The target is thymidine kinase from Clostridium acetobutylicum: MYRPKDHGWVEVIVGPMYSGKSEELIRRIRRAKIAKQKIQVFKPEIDNRYSKEDVVSHMGEKEQAVAIKNSREILKYFEEDTEVIAIDEVQFFDDEIVEIVNKIAESGRRVICAGLDMDFRGKPFGPIPELMAIAEFVDKIQAICVVCGNPATRTQRLINGKPAFYDDPVVLIGAMESYEARCRKCHVVPQKKEV

The starting design is a 63-residue minibinder: NLLKKLLSMSNDELKAFFDEQIKKGNSEDTKFEPPYKFGNYIVYEVTFVEDGHPHFVRLVFDQ

Predicted structure:
């Protein structure tokens, strides 16, 4: 990848759980470190449900991603000599993330955002659509559908082995929650009832 | 298959099973996480590969 002098840009890596986006983010972070670039890595301060999509260990990483409560905290921790900003789980940030990412890129720095482009209901996830629109590079990666083997673009939520209802709560006590990759045809999100 | 086995177990059986598997240690294809607290809840998690497909399972129990 060629980087223009005096010029920054935005890269966005998106896809469902199990698509390999976390592996790709880690790959880019490691390449930046090999190139002797100063990099800062951020992630949202959230519960574990969404953070468990990454089954690849961060081997060799001594410095963990900085967990932050909101997009503005990136500016709080930002160091003026930083060349690369990586933001994991970017779908969980408020709308200010788009402006902040854009300003960092305008200042001549590389910004790499990774996250789920769709929630478990198959709806666009938070700021991801707008980040994809402003980015110079967008990688939409697929997993393999566990039902039919076709390219999977959805994350199927299952409660006790059955598709989760559209309005099922984020936390279900005494229930088994599981996730698998599915294509658009095999992805199922039922409604509980009509009124 | 692990998913079907887990679905057939009661809550008490699930907790005992996870505790046993955590002591046994992880394999290349299966990782049982140490349980952790989330508010007043105890959370158990496992990731595994079955028929070439990765899976993630979470169980939340109250205390």
């Amino acid at each position: 990848m060629y980087r223009p002098k005096d010029h920054g840009w935005v890269e966005v890596i998106v896809g469902p759980m199990y698509s390999g986006k976390s592996e790709e983010l880690i790959r880019r972070i490691r390449r930046a470190k090999i190139a002797k670039q100063k990099i800062q890595v951020f992630k949202p301060e959230i519960d574990n449900r969404y953070s468990k999509e990454d089954v690849v260990s961060h081997m060799g990483e001594k410095e963990q991603a900085v967990a932050i409560k909101n997009s503005r905290e990136i500016l709080k921790y930002f160091e003026e000599d930083t060349e690369v900003i990586a933001i994991d789980e970017v779908q969980f940030f408020d709308d200010e993330i788009v402006e902040i990412v854009n300003k960092i890129a305008e200042s001549g720095r590389r910004v790499i955002c990774a996250g789920l482009d769709m929630d478990f209901r198959g709806k666009p996830f938070g700021p991801i659509p707008e980040l994809m629109a402003i980015a110079e590079f967008v990688d939409k990666i697929q997993a393999i559908c566990v039902v039919c083997g076709n390219p999977a673009t959805r994350t199927q939520r299952l409660i006790n082995g059955k598709p989760a209802f559209y309005d099922d709560p984020v936390v279900l006590i005494g229930a088994m929650e599981s996730y698998e990759a599915r294509c658009r045809k095999c992805h199922v999100v039922p409604q509980k009832k009509e009124v | 298959n692990l998913l079907k086995k887990l679905l057939s177990m009661s809550n008490d059986e699930l907790k005992a099973f996870f505790d046993e598997q955590i002591k046994k240690g992880n394999s290349e294809d299966t990782k049982f996480e140490p349980p952790y607290k989330f508010g007043n809840y105890i959370v158990y998690e496992v990731t595994f590969v079955e028929d070439g497909h990765p899976h993630f399972v979470r169980l939340v129990f109250d205390q």

The site centres on the target strand containing E177 and Y179 and the loop leading into it. The binder's fourth strand lies alongside, with F56, R58 and V60 making backbone hydrogen bonds to target Y179, E177 and G174. Binder L6, L7, V57 and L59 gather around target M176, while binder H53 rests against target I144 and V146. Every structure and every shift in binding described here is computed, not measured. Each variant is built on the working design, the best one so far.

Would V60F help or hurt the interaction with the target?

Prediction: Neither, really. Binder V60 touches target I173 and hydrogen-bonds to target G174 through its backbone. Phenylalanine offers the same backbone groups with a much larger nonpolar side chain, but its placement is too uncertain to show whether the ring finds a use. Valine stays.

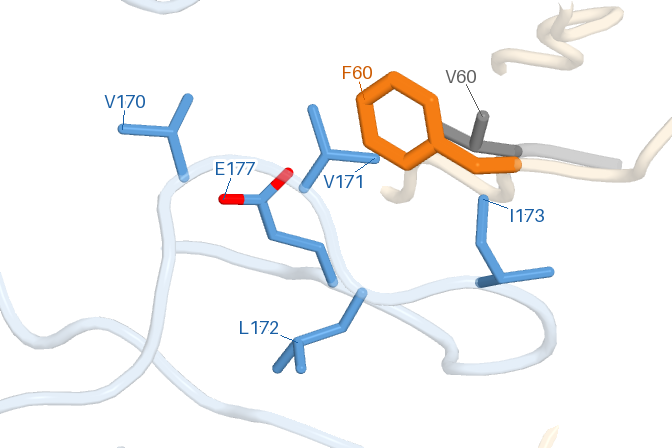
V60F near target V170 to I173 and E177, with the old side chain gray, the new one orange and target residues blue. The close-ups each come from a single predicted structure, whose polar contacts are dashed; the text counts only contacts that most of the models share.

Is the L7T variant an improvement over the working design?

Prediction: No, it's a slight step backward. L7, in the binder's first helix, lies against target N160, G161 and M176. The variant has no reliable bound structure, though a shorter, more polar threonine would plausibly cover the methionine less well.

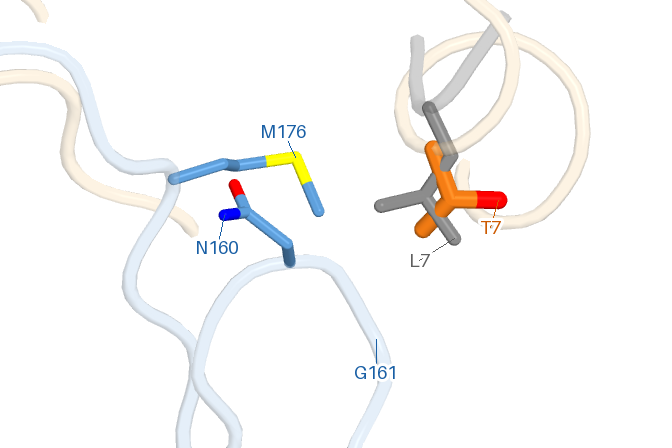
L7T beside target N160, G161 and M176.

Is H53Y an upgrade?

Prediction: No, more of a sidegrade. H53, on the binder's fourth strand, leans on the nonpolar target residues I144 and V146. Tyrosine also has a flat ring that could suit them, but where it settles is unclear, and histidine is retained.

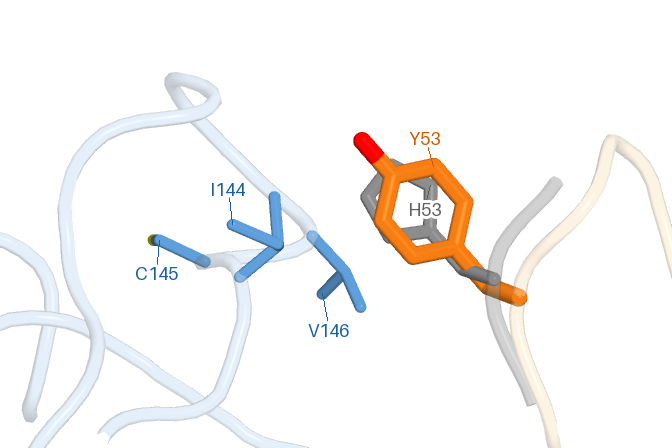
H53Y beside target I144, C145 and V146.

Is binding better after T47D and P54G together, or not?

Prediction: It's worse. T47, on the binder's third strand, has no consistent target partner, while P54, on the fourth, rests on target Y18. The pair adds a negative charge and trades rigid proline for flexible glycine. With no dependable picture of the new complex, neither change can be singled out, and the pair is set aside.

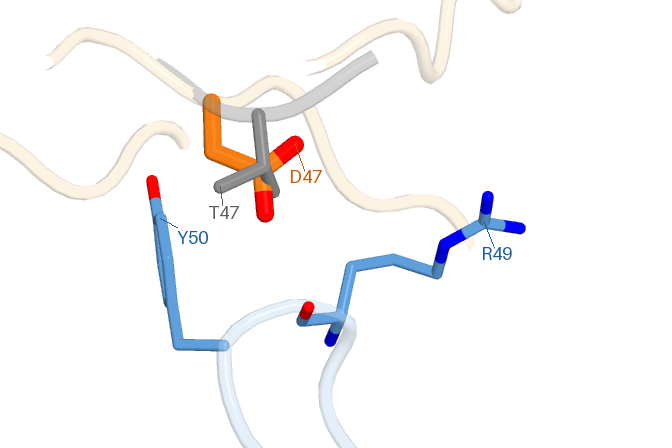
T47D near target R49 and Y50, with the old binder overlaid on the new pose.

Would N11A help or hurt the interaction?

Prediction: Neither, really. N11, in the binder's second helix, only grazes target G174, so removing its amide may cost little in this design. The alanine's contacts remain uncertain, and asparagine stays.

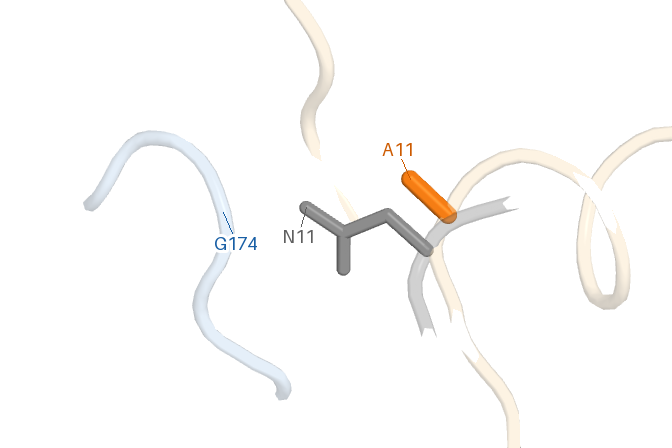
N11A near target G174.

Does the variant with H55Y and L59F improve on the working design?

Prediction: No, it's on par. Both positions lie on the binder's fourth strand, where H55 brushes target Y18, Y179 and E180, and L59 presses on target M176. Larger aromatic side chains could bury more surface, but neither is located well enough to tell. The pair is not kept.

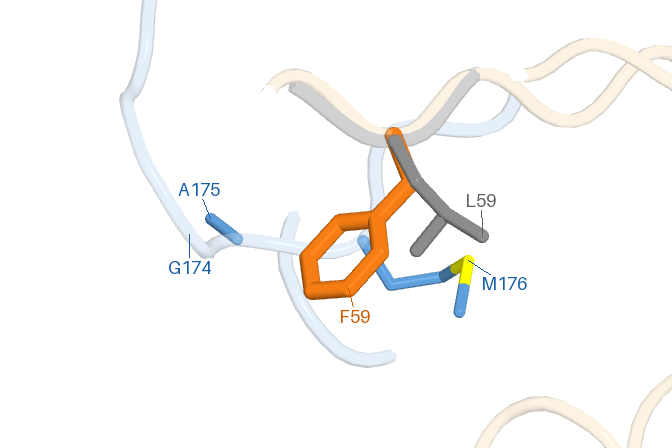
L59F beside target G174, A175 and M176.

Is H53L an upgrade?

Prediction: No, another sidegrade. Leucine is chemically a natural partner for target I144 and V146, which binder H53 touches, although its actual fit is unresolved. Together with the tyrosine result, this suggests that the starting design has no strong preference among these three side chains.

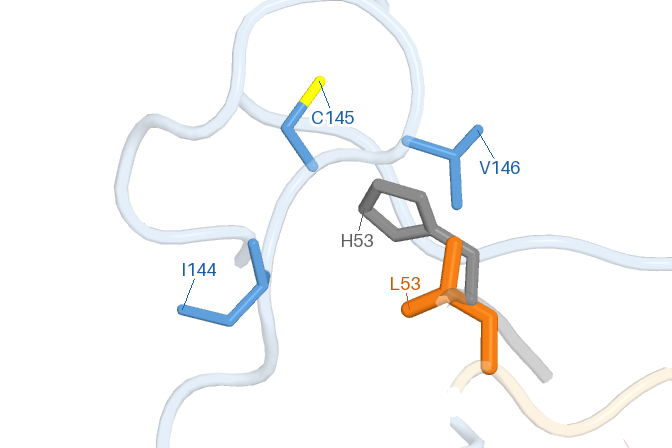
H53L beside target I144, C145 and V146.

Is binding better after E45Q, or not?

Prediction: Not better; about the same. E45, on the binder's third strand, forms a salt bridge with target K52. Glutamine keeps the shape and drops the charge. Its contacts cannot be trusted, but the outcome hints that the charge pair contributes little, as often happens when water competes for both partners.

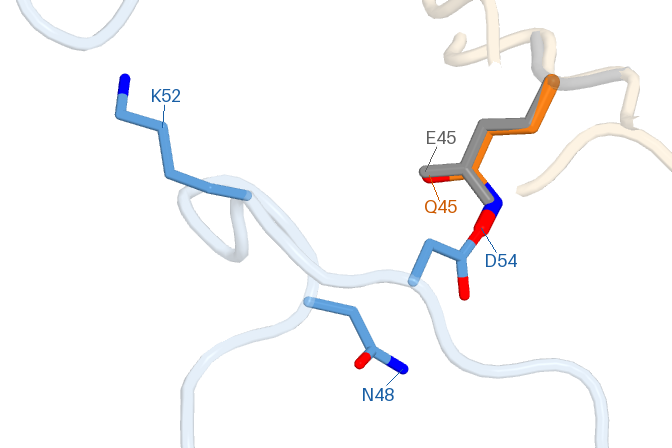
E45Q near target N48, K52 and D54.

Would Y36F help or hurt the interaction with the target?

Prediction: Neither. On the binder's second strand, both rings lie against target N48, so the tyrosine hydroxyl appears dispensable. Elsewhere, binder Y41 and F61 pick up contacts with target V171 and G174 respectively, while binder V60 loses touch with target I173. The reshuffle brings no net gain, and tyrosine stays.

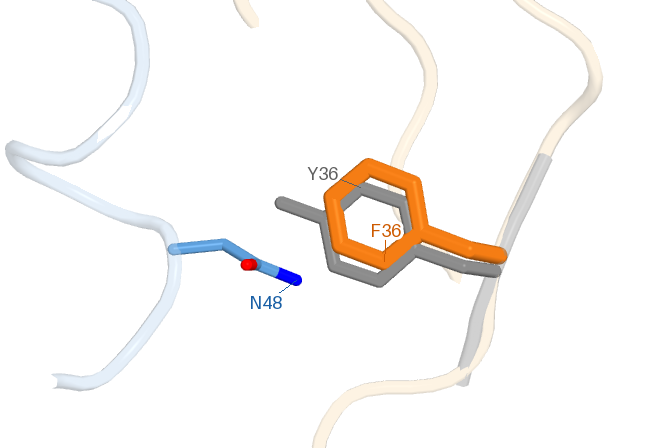
Y36F beside target N48.

Is the variant with L3T and D62A an improvement over the working design?

Prediction: No, it's on par. L3, in the binder's first helix, makes no lasting contact with the target, and D62, on its fourth strand, only skims target I173. The replacements cannot be placed reliably, but such peripheral positions may have little to lose. Neither change is carried forward.

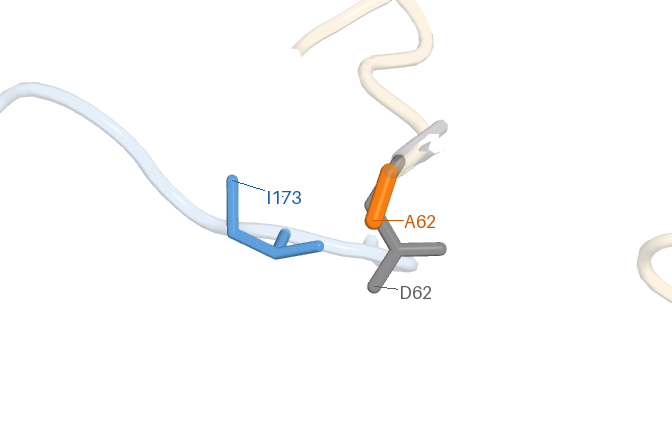
D62A near target I173.

Is T47L combined with L59M an upgrade?

Prediction: No, more of a sidegrade. Binder T47, which lacks a regular partner, becomes nonpolar, and binder L59, against target M176, becomes a more flexible methionine. The new arrangement is uncertain. Both variants at position 59 are consistent with a tolerance for different hydrophobic side chains, though each includes a second change.

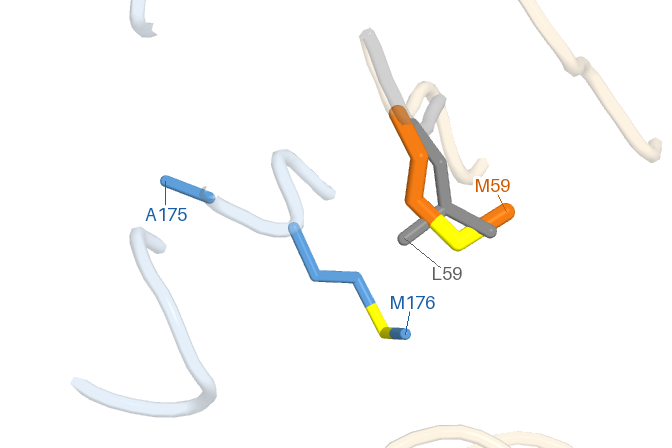
L59M beside target A175 and M176.

Is binding better after P54L and F56V, or not?

Prediction: It's slightly worse. Binder P54 touches target Y18. Binder F56 lies against target K52 and Y179 and uses its backbone to hydrogen-bond with target Y18 and Y179. Valine suits a strand but covers less surface than a ring, which could explain the dip. So could replacing proline with leucine, and the modelled complex is too uncertain to decide.

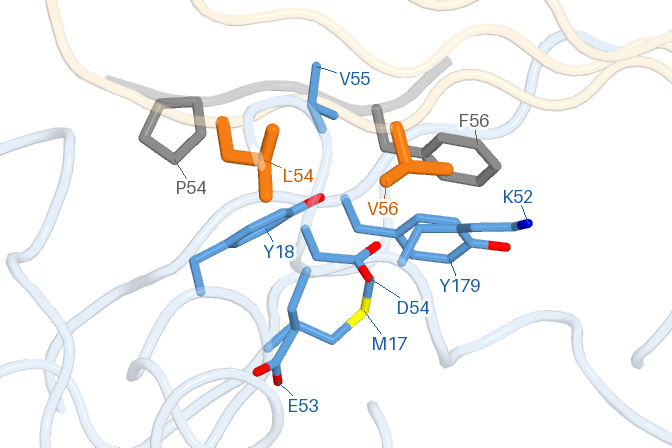
F56V and P54L among target M17, Y18, K52 to V55 and Y179.

Would L3V with F38Y help or hurt the interaction?

Prediction: Neither, really. Binder L3 has no stable target contact for the smaller valine to lose. F38, on the binder's second strand, sits against target D47. A tyrosine hydroxyl could hydrogen-bond to that aspartate, but no trustworthy structure shows it doing so. The working design is still the starting sequence.

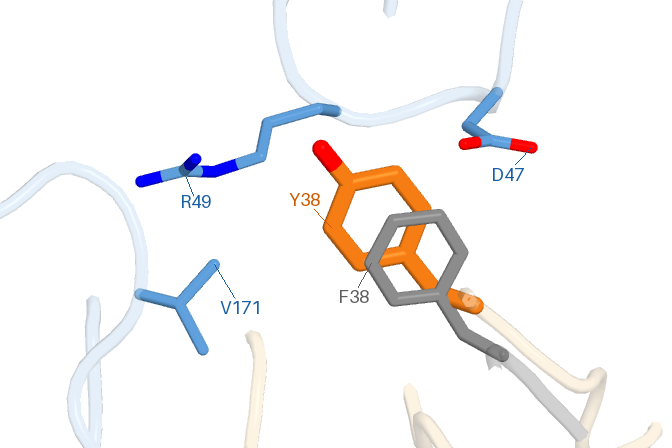
F38Y near target D47, R49 and V171.

Is the variant with E33L and P54G an improvement over the working design?

Prediction: Yes, a large improvement, and both changes are kept. E33, in a binder loop, hardly reaches target K52, whereas leucine settles against it, presumably along the lysine's hydrocarbon stem. Glycine at binder position 54 gives up proline's packing on target Y18 and only brushes target Y18, Y179 and E180.

Other contacts shift too. Binder T47 now hydrogen-bonds to target Y18, binder H53 bonds to the backbone of target I144, and binder F38 meets target V171. Binder R58 loses its hydrogen bonds to the backbone of target N48 and R49. Removing proline may let its neighbours seat differently, but this variant alone cannot divide the credit.

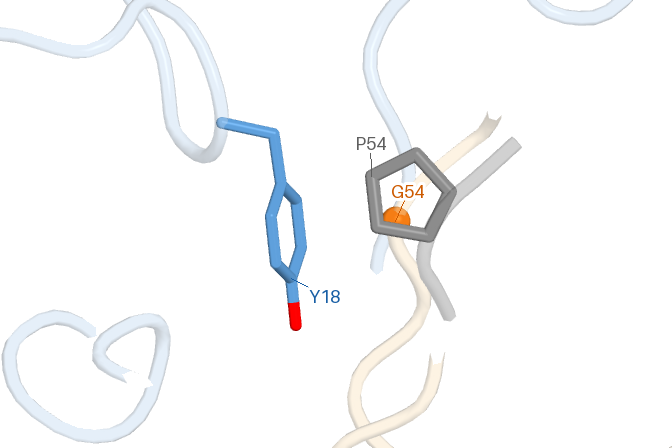
P54G beside target Y18.

Is H53F an upgrade?

Prediction: No, a downgrade. Phenylalanine covers target I144, C145 and V146, but has no ring nitrogen to keep histidine's hydrogen bond to the I144 backbone. Binder T47 also trades target Y18 for the backbone of target E53, binder H55 loses target V146 and E180, and binder R58 comes close to the like-charged target K52. A new contact between binder V60 and target V171 does not make up the difference.

Tyrosine and leucine are neutral here in the starting design, where H53 lacks that bond to I144. Histidine therefore seems to matter once its polar ring has a partner, and it stays.

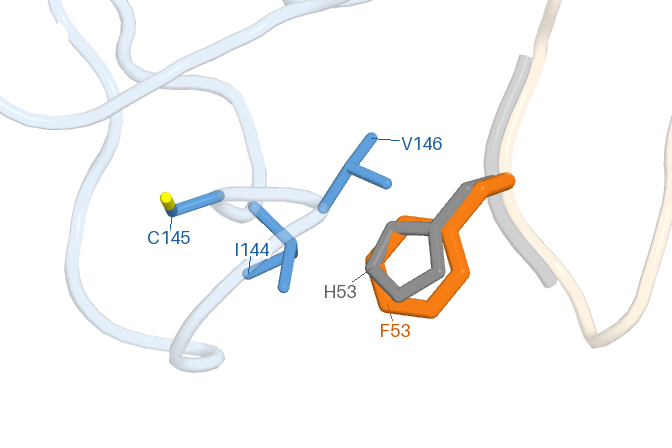
H53F beside target I144, C145 and V146.

Is binding better after T47D on its own, or not?

Prediction: Better, yes, and it joins the working design. Binder T47 hydrogen-bonds to target Y18 and touches target V55. Aspartate keeps the bond and drops the packing, and its charged carboxylate may be a better acceptor for the tyrosine hydroxyl. The backbone of binder P35 also gains a hydrogen bond to target Y50, while binder F38 leaves target V171.

Recall that T47D with P54G makes the starting design worse. That variant differs from this one only in lacking E33L, so the leucine makes a large predicted difference when the other two changes are present. It may favor a pose in which the aspartate can reach target Y18.

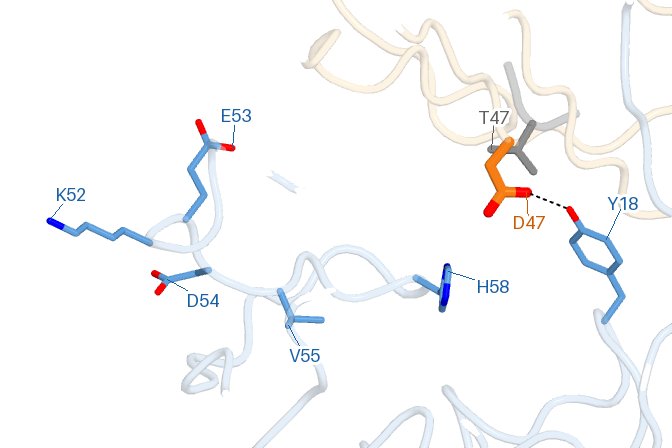
T47D among target Y18, K52 to V55 and H58.

Would V57Y help or hurt the interaction with the target?

Prediction: Hurt, and badly. V57, in the middle of the binder's fourth strand, fits against target M176 and S178. The variant yields no convincing bound arrangement. A reasonable inference is that compact valine fits a space where tyrosine would crowd the paired strands, and valine is retained.

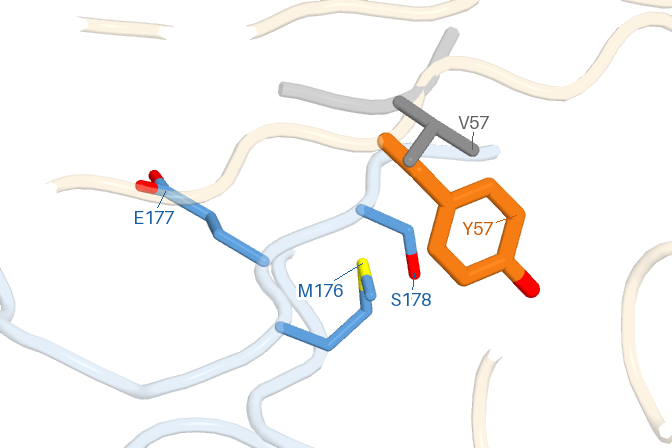
V57Y beside target M176, E177 and S178.

Is the F61Q variant an improvement over the working design?

Prediction: No, it's a large step backward. F61, near the end of the binder's fourth strand, rests on target G174, where the absence of a side chain lets a flat ring approach the backbone. Polar, flexible glutamine may lose that fit or unsettle the binder's own fold. Its position is too doubtful to say which, and phenylalanine stays.

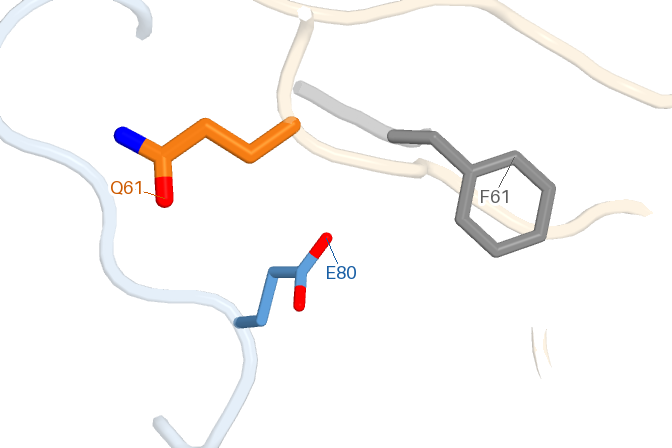
F61Q with target E80, the old binder overlaid on the new pose.

Is G39E an upgrade?

Prediction: Yes, an upgrade, and it is kept. Neither glycine nor glutamate at this binder loop position holds a persistent target contact. Elsewhere, binder V49 gains packing against target H58, and binder P35 loses its bond to target Y50. The contacts do not clearly explain the gain, though an altered loop shape or a long-range attraction to target R49 might contribute.

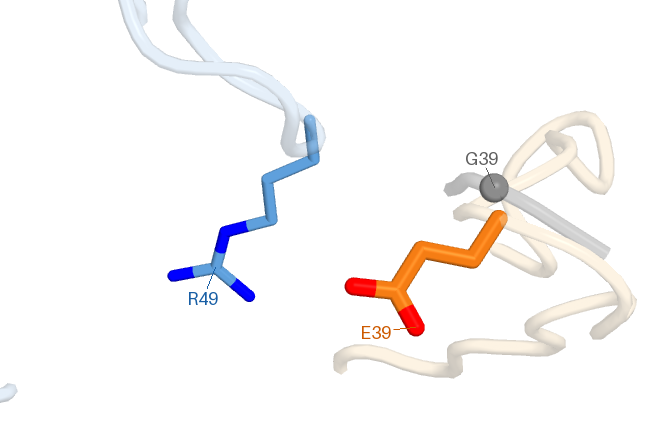
G39E near target R49.

The best design overall carries E33L, G39E, T47D and P54G. It is predicted to bind far better than the start, with moderate confidence in its modelled interface. Its sequence is: NLLKKLLSMSNDELKAFFDEQIKKGNSEDTKFLPPYKFENYIVYEVDFVEDGHGHFVRLVFDQ

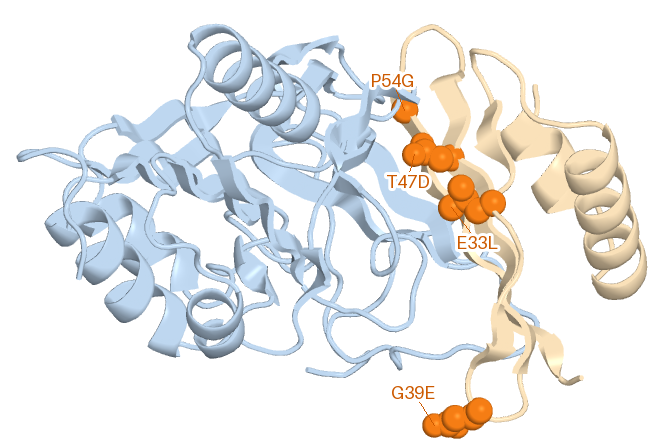
The final complex, with the target pale blue, the binder pale orange and the side chains that differ from the start as orange spheres.

For this target, the predictions favor a binder strand whose backbone at positions 56, 58 and 60 pairs with target Y179, E177 and G174. Along that strand, binder F56 lays its ring against target M17 and Y179, and binder R58 forms a salt bridge with target E177. Target M176 sits among nonpolar side chains from binder L6, L7, L14, V57 and L59, while binder Y41 and V60 cover target I173.

Around this core, the predictions favor leucine at binder position 33 together with glycine at 54. In that setting they prefer aspartate at 47, which ends up hydrogen-bonded to target Y18 and H58, histidine at 53 beside target I144 and V146, and glutamate at 39 for reasons that remain unclear. They argue most strongly against replacing compact binder V57 with bulky tyrosine or aromatic F61 with polar glutamine, plainly against phenylalanine at 53, and mildly against threonine at 7. Simply enlarging binder side chains at 55, 59 or 60 brings no predicted gain in the variants tried.